# Side-chain swaps at a nanobody interface with a gamma-butyrobetaine hydroxylase-like domain

A lone tryptophan, borne on a helix amid strands and loops, marked the site studied on the gamma-butyrobetaine hydroxylase-like N-terminal domain-containing protein from Lipacirellulaceae. The binder was a 115-residue nanobody (VHH).

Target sequence: MSIISAPRDVQALRGESVLRIVWPDREDRLAFRFARGECQCAQCVNEWTGARILDPETVPLDITIEQMELVGAYAVRIHWSDGHQSGLYTWERLRKLGEQSTSSGSAS

Starting nanobody: QVQLQESGGGLVQPGGSLRLSCAASGSDSILDAMGWYRQPPGKQREWVATIDSEGLIMYADSVKGRFAISRDNAKNTVYLQMNDLKPEDTAVYYCNAWDGYEESWGQGTQVTVSS

Here is the predicted structure of the unmutated complex.
């Protein structure tokens, strides 16, 4: 887990409102609103206390990704349609979010 | 400290092609990512394309299908093949690179697309 391979592909599927991540061993699909609500940048989370600054309920239902860019070999920066551009998502973070989404899908 | 030097800019007619190069020095290791940004006249710098050390590539929507990024890891050099150039592509093109969490920028090369 701490040695996470880079994905083979990362796609913003705007028609489905889904971030698709193709790993060597699996595929994950993250709803845009979920991914935006999980941003860990200093504007969204107090880095010292871990307290959430961003209220996920305030994320627009129609939030979308306007642009993504690679940051080093370890992350993607996502430019959200609400103007938020400071969100870095490491491959390790994205993998954990994908696994979290799969685990939570078993209950209604 | 990584130093980046762009080359390959110039004046070209609409529909033409140019190939930009950016050579990195000051690091003995393969850089984690290399890419291109551009600054059109009177506008903010905008991202164009990035390629990481594993070969993952992303492009801005405005250049998909016309531009191709590649790299030569042995030379720590990134290339941008620009085809079907349009007046809107006129800008100073900047190379950038990542070594760990440290970002470096080149000084830029002018690309002018004019009839």
């Amino acid at each position: 887990m701490s040695i996470i391979s880079a994905p083979r592909d990362v796609q913003a599927l705007r028609g489905e409102s889904v971030l698709r991540i193709v790993w060597p061993d699996r595929e994950d699909r993250l709803a845009f609103r979920f991914a935006r609500g999980e941003c860990q940048c200093a504007q969204c989370v107090n880095e010292w206390t871990g307290a959430r600054i961003l209220d996920p309920e305030t994320v627009p239902l129609d939030i979308t990704i306007e642009q993504m860019e690679l940051v080093g070999a370890y992350a993607v920066r996502i430019h959200w349609s609400d103007g938020h551009q400071s969100g870095l998502y490491t491959w390790e973070r994205l993998r954990k979010l994908g696994e979290q989404s799969t685990s939570s899908g078993s209950a209604s | 400290q990584v130093q980046l030097q762009e080359s390959g800019g110039g004046l070209v007619q609409p529909g033409g092609s140019l190939r930009l190069s950016c050579a990195a020095s000051g690091s003995d290791s393969i850089l984690d990512a290399m890419g291109w940004y551009r600054q059109p006249p009177g506008k903010q710098r905008e991202w164009v394309a990035t390629i990481d050390s594993e070969g993952l590539i992303m492009y801005a929507d405005s250049v998909k299908g016309r531009f191709a990024i590649s790299r030569d890891n042995a030379k720590n050099t990134v290339y941008l093949q620009m085809n079907d150039l349009k007046p809107e592509d006129t800008a100073v093109y900047y190379c950038n690179a990542w070594d760990g969490y440290e970002e470096s920028w080149g000084q830029g090369t002018q690309v002018t697309v004019s009839s």

All structures and binding effects were computed, not measured. Residues were numbered sequentially along each chain, not by an antibody scheme.

At the outset, that tryptophan, target W91, met binder L56 in CDR2. CDR1 and CDR3 covered target V71 to Y74, while framework W47 lay on target Q67 to E69 and framework D61 formed a salt bridge with target R14. Each mutant carried swaps in the binder and was compared with its parent, the best design so far, termed the working design.

## 1. A33->R

Predicted affinity for the A33->R mutant went down. In CDR1, A33 had rested against target G72. The mutant could not be placed reliably, perhaps because a long, charged arginine did not fit so near the target backbone.

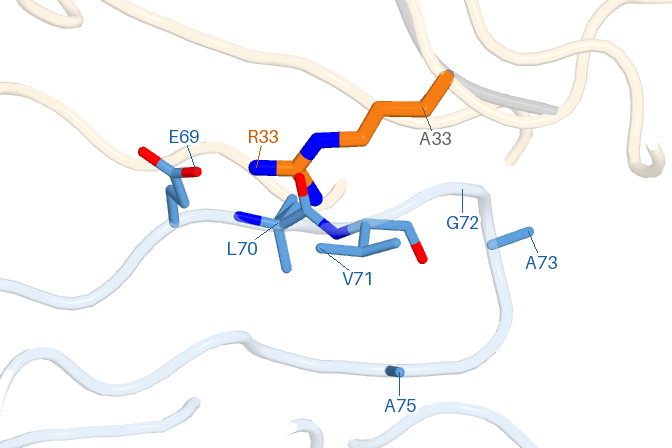
A33->R is overlaid on the earlier pose, with the old side chain gray, the new one orange, and target E69 to A73 and A75 blue. Only one of the repeated predictions is pictured each time, with dashes for its possible hydrogen bonds; the discussion ignores those that don't recur across predictions.

## 2. D32->V/Y101->W

With D32->V/Y101->W, recognition of the target was expected to deteriorate. D32 in CDR1 had contacted target A73, and Y101 in CDR3 had met target Y74. No dependable complex emerged to show whether the lost charge or the larger ring mattered.

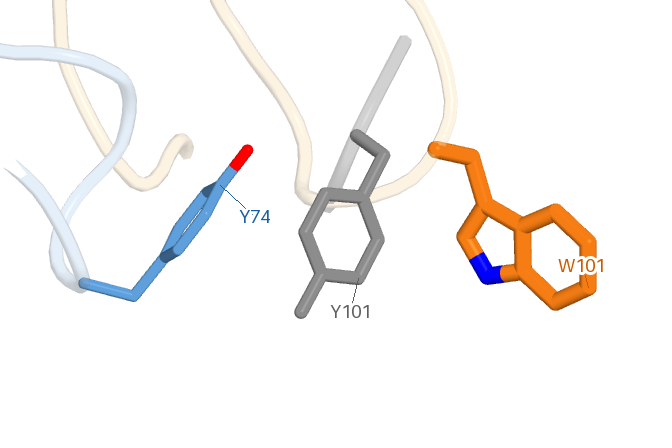
Y101->W is overlaid on the earlier pose beside target Y74.

## 3. A33->G/M58->L

What A33->G/M58->L did to modelled binding was weaken it. A33 had touched target G72, while M58 in CDR2 had reached target V10, M68, E69, L70 and V76. Branched leucine may have fitted that surface less well than flexible methionine, although the mutant's placement was uncertain.

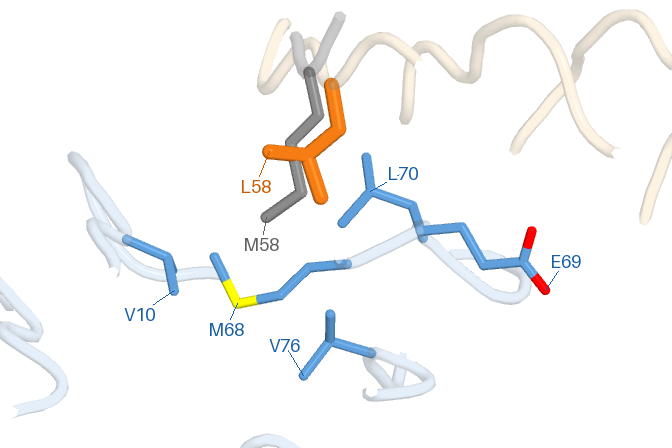
M58->L is shown with target V10, M68, E69, L70 and V76.

## 4. T50->P/L56->F

Under T50->P/L56->F, computed affinity went down. Both original CDR2 residues had contacted target L70, and L56 also met target P7 and W91. Proline may have distorted the binder backbone, but no trustworthy pose was available to support this.

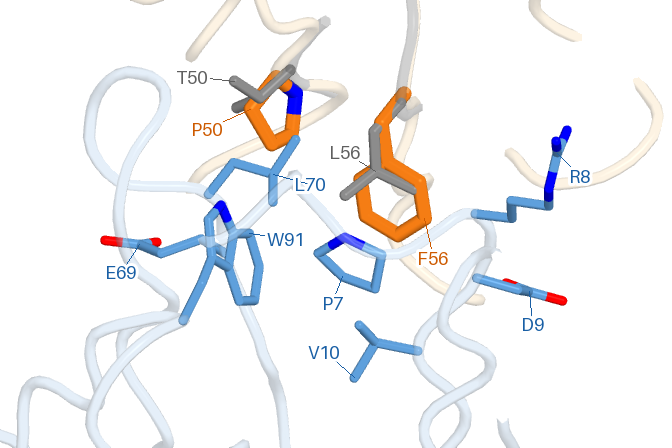
T50->P/L56->F is superposed on the earlier pose near target P7, L70 and W91.

## 5. S53->T/G100->N

Predicted binding with S53->T/G100->N held. CDR2 position 53 lost a glancing contact with target A73, and CDR3 position 100 still only grazed target Y74. Binder D32 traded packing on target A73 for a hydrogen bond to target Y74, which also bonded to the backbone of binder Y101. These bonds brought no evident net gain, and the swaps were not kept.

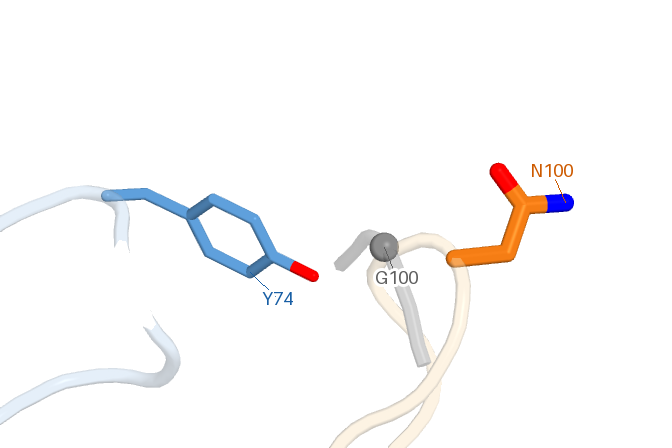
G100->N is shown beside target Y74.

## 6. D52->F/I57->K

Predicted affinity for the D52->F/I57->K mutant fell. In CDR2, D52 had lightly brushed target L70, G72 and A73, whereas I57 had no persistent partner. The mutant lacked a credible pose, and these sparse contacts did not explain the decline.

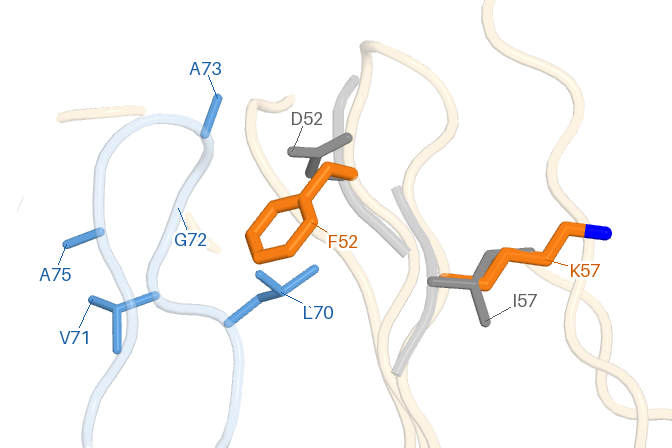
D52->F/I57->K is overlaid on the earlier pose near target L70, G72 and A73.

## 7. A33->G/E54->V

With A33->G/E54->V, recognition was predicted to deteriorate. The swaps removed a methyl group facing target G72 and a CDR2 glutamate that skimmed target A6. The new contacts were unresolved, leaving the cause open.

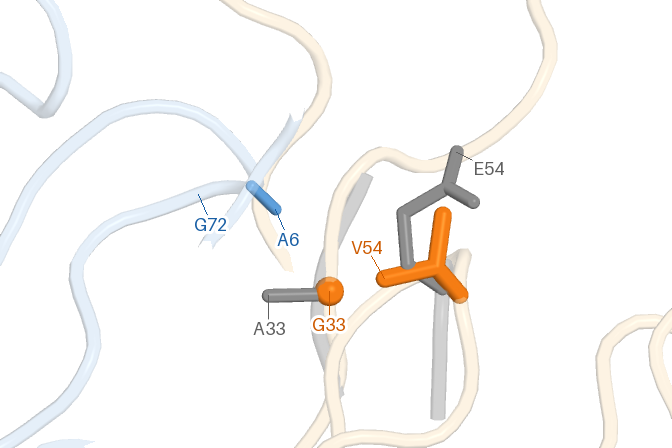
A33->G/E54->V is superposed on the earlier pose with target A6 and G72.

## 8. T50->G/E54->Y

What T50->G/E54->Y did to modelled binding was strengthen it greatly. Y54 lay against target A6 and A73, where glutamate had only skimmed A6, while G50 kept little of threonine's contact with target L70. Binder D32, L56 and M58 lost packing on target A73, L70 and V76, respectively.

An aromatic face plausibly suited the small, nonpolar alanines, and glycine may have let CDR2 settle differently, but neither swap was tested alone. Both entered the working design.

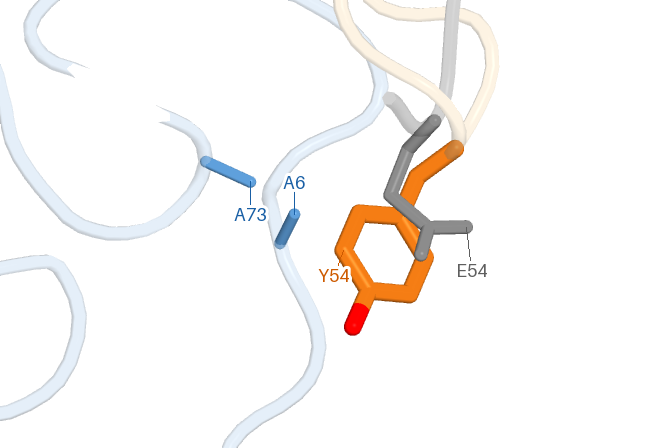
E54->Y is shown with target A6 and A73.

## 9. G50->T/D52->F

Under G50->T/D52->F, computed affinity dropped sharply, and no reliable pose remained. G50 had grazed target L70, and D52 had by now settled against target A73. Restoring threonine while adding a nearby ring may have crowded this part of CDR2.

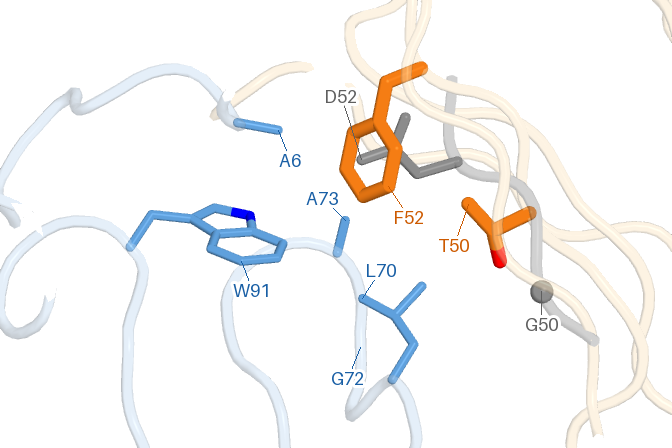
G50->T/D52->F is shown with target A6, L70, G72, A73 and W91.

## 10. A33->F/Y101->F

Predicted binding with A33->F/Y101->F worsened greatly. Position 101, previously against target Y74, lost only a hydroxyl, whereas position 33 gained a whole ring where alanine had met target G72. Crowding there was plausible, though the complex could not be modelled with confidence.

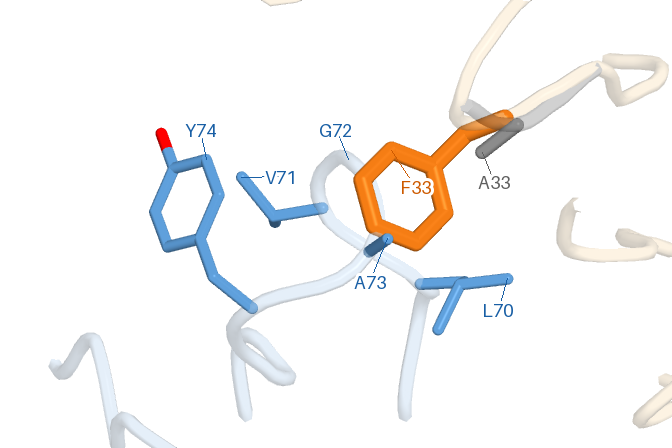
A33->F is overlaid on the earlier pose beside target L70 to Y74.

## 11. D32->Y/Y101->V

Predicted affinity for the D32->Y/Y101->V mutant fell steeply. D32 had scarcely reached target A73, and Y101 had leaned on target Y74. With no secure placement, either added bulk in CDR1 or shorter reach in CDR3 could have been responsible.

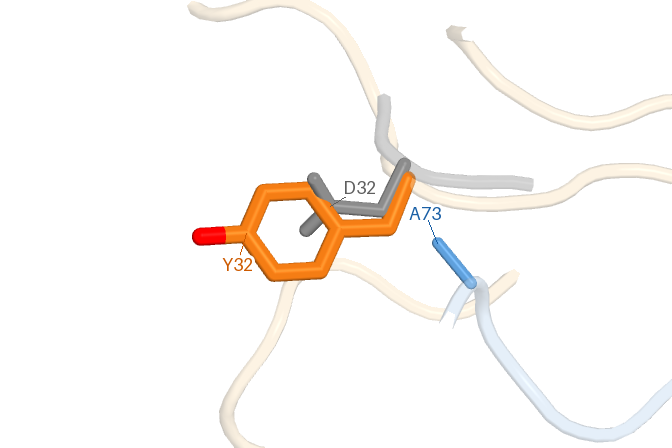
D32->Y is superposed on the earlier pose beside target A73.

## 12. Y54->K/M58->F

With Y54->K/M58->F, recognition was expected to continue essentially unaltered. K54 gave up tyrosine's contacts with target A6 and A73, and binder D52 also lost its packing on A73. F58 kept methionine's partners, target M68 and L70, and added V10, V76 and W91. Wider hydrophobic coverage may have offset the losses. The working design was unchanged.

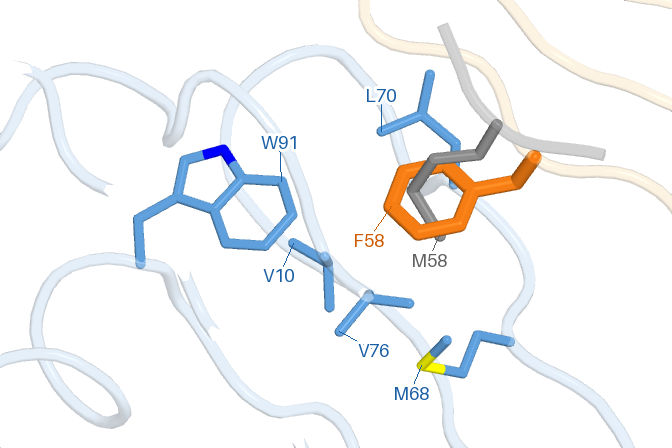
M58->F is shown with target V10, M68, L70, V76 and W91.

## 13. A33->D/Y101->W

What A33->D/Y101->W did to modelled binding was weaken it severely. The old contacts with target G72 and Y74 gave way to an uncertain arrangement. Burying a carboxylate against the target loop could have been costly, as could accommodating tryptophan.

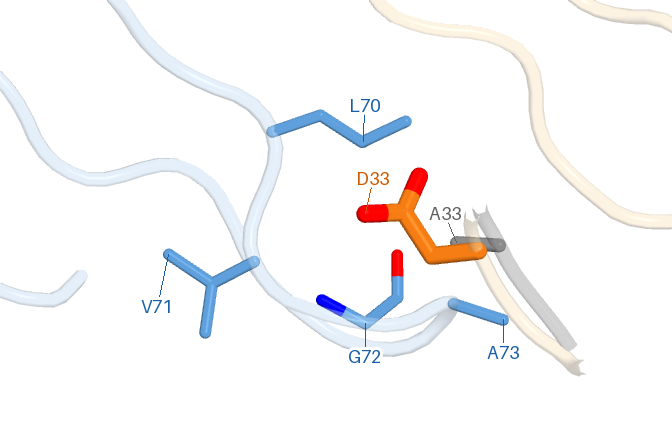
A33->D is overlaid on the earlier pose beside target L70 to A73.

## 14. L56->G/Y101->T

Under L56->G/Y101->T, computed affinity went far down. L56 had covered target P7, D9 and W91, and Y101 had met target Y74. Shrinking both probably removed useful packing, although no convincing pose confirmed it.

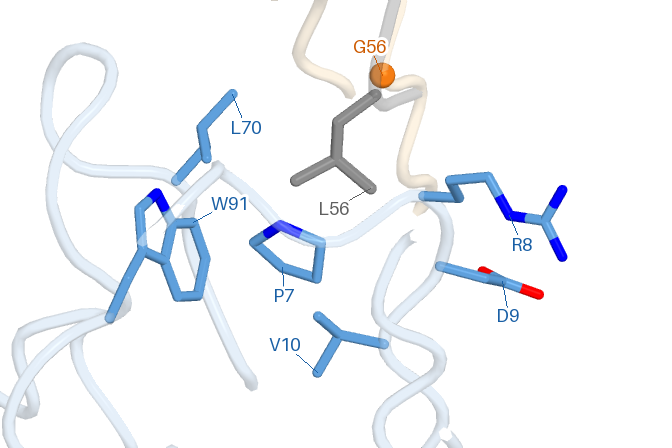
L56->G is superposed on the earlier pose near target P7 to V10, L70 and W91.

## 15. L56->F/Y101->R

Predicted binding with L56->F/Y101->R improved. F56 retained target P7 and W91 and exchanged D9 for A6, R8 and L70. R101 lay against target Y74 as tyrosine had. Binder W47 gained target L70, while binder Y54 lost target A6.

The broader ring likely suited the proline and tryptophan, and arginine can stack on aromatic rings, so credit could not be divided. The result also suggested that T50->P, or the different background, had undermined mutant 4. Both swaps were carried forward.

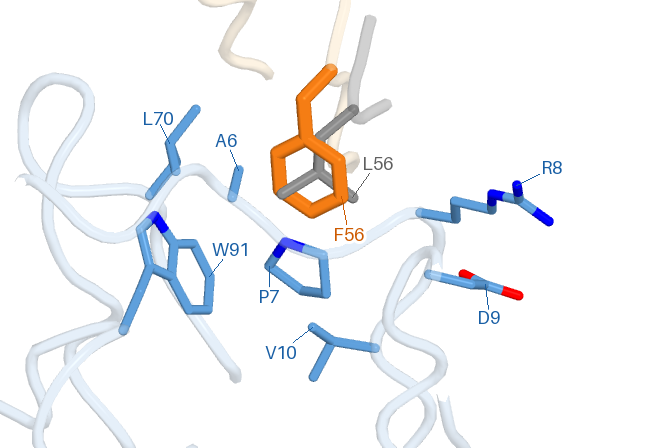
L56->F is shown with target A6 to V10, L70 and W91.

## 16. A33->G/D99->E

Predicted affinity for the A33->G/D99->E mutant stayed about the same. G33 kept only a trace of alanine's contact with target G72, and CDR3 position 99 had no lasting partner before or after. The methyl group thus seemed dispensable in this background. Neither swap was retained.

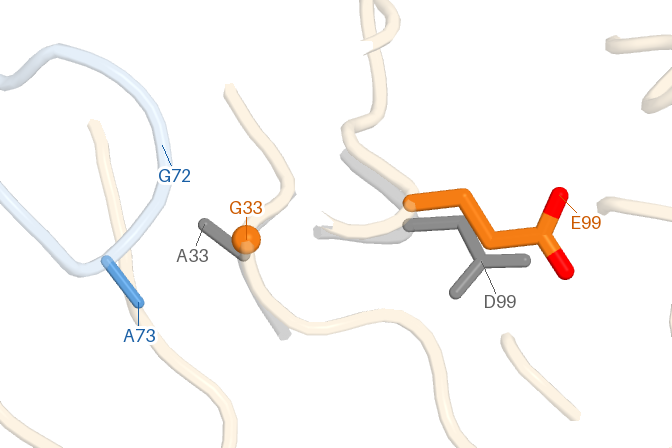
A33->G/D99->E is shown with target G72 and A73.

## 17. D52->Y

With D52->Y, recognition was predicted to improve. Aspartate had rested only on target A73; tyrosine also reached target P7, L70 and W91 and hydrogen-bonded to W91. Binder Y54 gained contact with target R8 and a hydrogen bond to the backbone of target P7. Binder F56 exchanged target A6 for V10, while binder A33 and W98 lost packing on target G72 and V71, respectively.

This isolated swap apparently supplied both a ring for the nonpolar patch and a polar partner for the tryptophan. Phenylalanine in mutants 6 and 9 lacked that hydroxyl, but was also accompanied by T50 and other differences, so the hydroxyl's importance remained an inference. Y52 joined the working design.

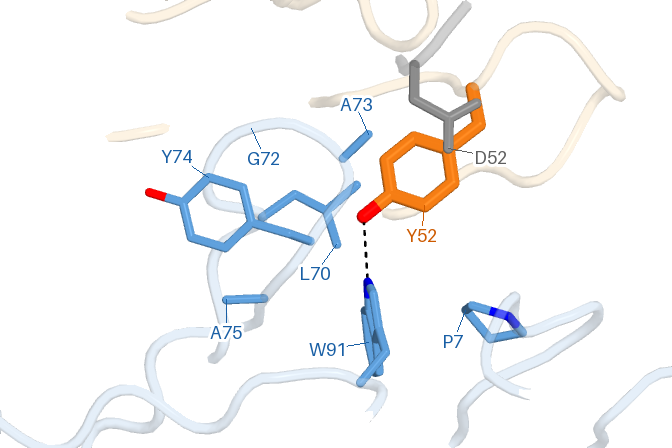
D52->Y is shown with target residues including P7, L70, A73 and W91.

## 18. D32->Y

What D32->Y did to modelled binding was weaken it greatly, leaving no dependable pose. Aspartate's marginal contact with target A73 did not explain so large an effect. Tyrosine may have crowded the interface or altered the shape of CDR1.

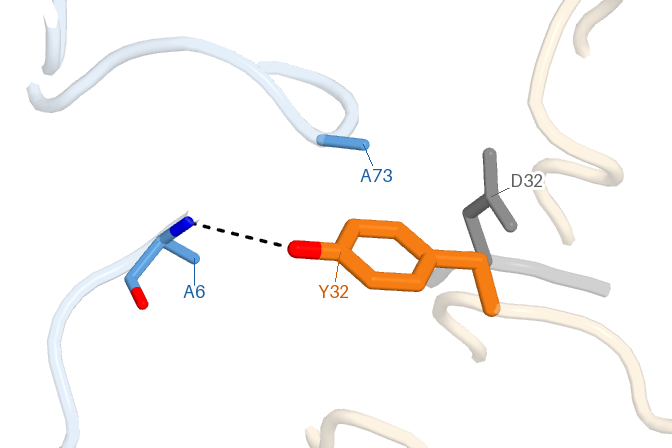
D32->Y is shown with target A6 and A73.

## 19. F56->N

Under F56->N, computed affinity dropped steeply. F56 had spanned target P7 to V10, L70 and W91, whereas the mutant could not be positioned reliably. Small, polar asparagine presumably could not replace that packing, consistent with the decline when glycine occupied this position in mutant 14.

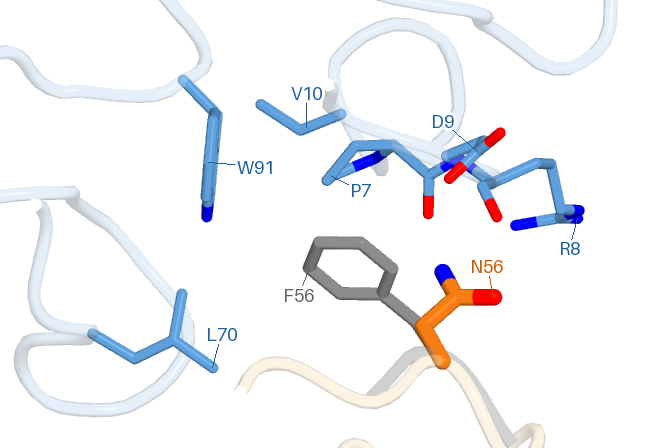
F56->N is overlaid on the earlier pose near target P7 to V10, L70 and W91.

## Final design and preferences of the target

The best design was mutant 17, which carried T50->G/D52->Y/E54->Y/L56->F/Y101->R relative to the start. Its predicted binding was far better than that of the starting nanobody, although its interface was modelled with only moderate confidence.

Final nanobody: QVQLQESGGGLVQPGGSLRLSCAASGSDSILDAMGWYRQPPGKQREWVAGIYSYGFIMYADSVKGRFAISRDNAKNTVYLQMNDLKPEDTAVYYCNAWDGREESWGQGTQVTVSS

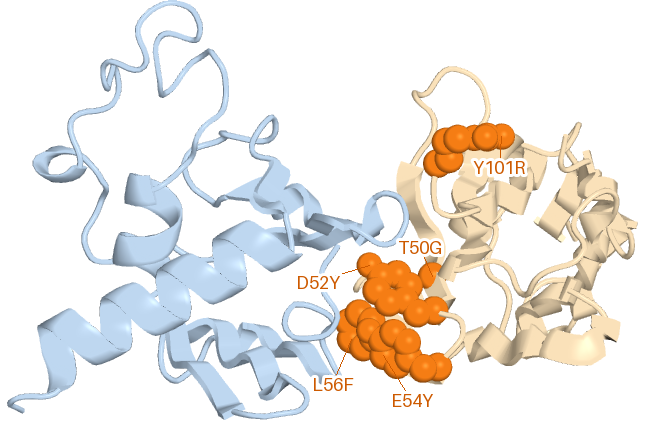
The whole final complex is shown with the target pale blue, the binder pale orange and the side chains that differ from the start as orange spheres.

The predictions favored an aromatic CDR2 over the target patch around P7, L70 and W91. Tyrosine at binder position 52 packed there and hydrogen-bonded to W91, tyrosine at 54 covered target A6 to R8 and bonded to the P7 backbone, and phenylalanine at 56 supplied a broad hydrophobic face. Position 58 suited methionine, and possibly phenylalanine, against target V10, M68 and L70. Binder G50 and R101 were compatible with this arrangement, but their separate contributions were unknown.

Binder W47 on target M68 to L70, binder W98 on target G72 to Y74, and the salt bridge from binder D61 to target R14 also carried the interface, though none was varied. The predictions favored keeping binder position 33 small and disfavored tyrosine at 32 and small or polar residues at 56. Bulky or charged residues at 33, proline at 50 and leucine at 58 also accompanied weaker predicted binding, although, apart from A33->R, only within paired swaps.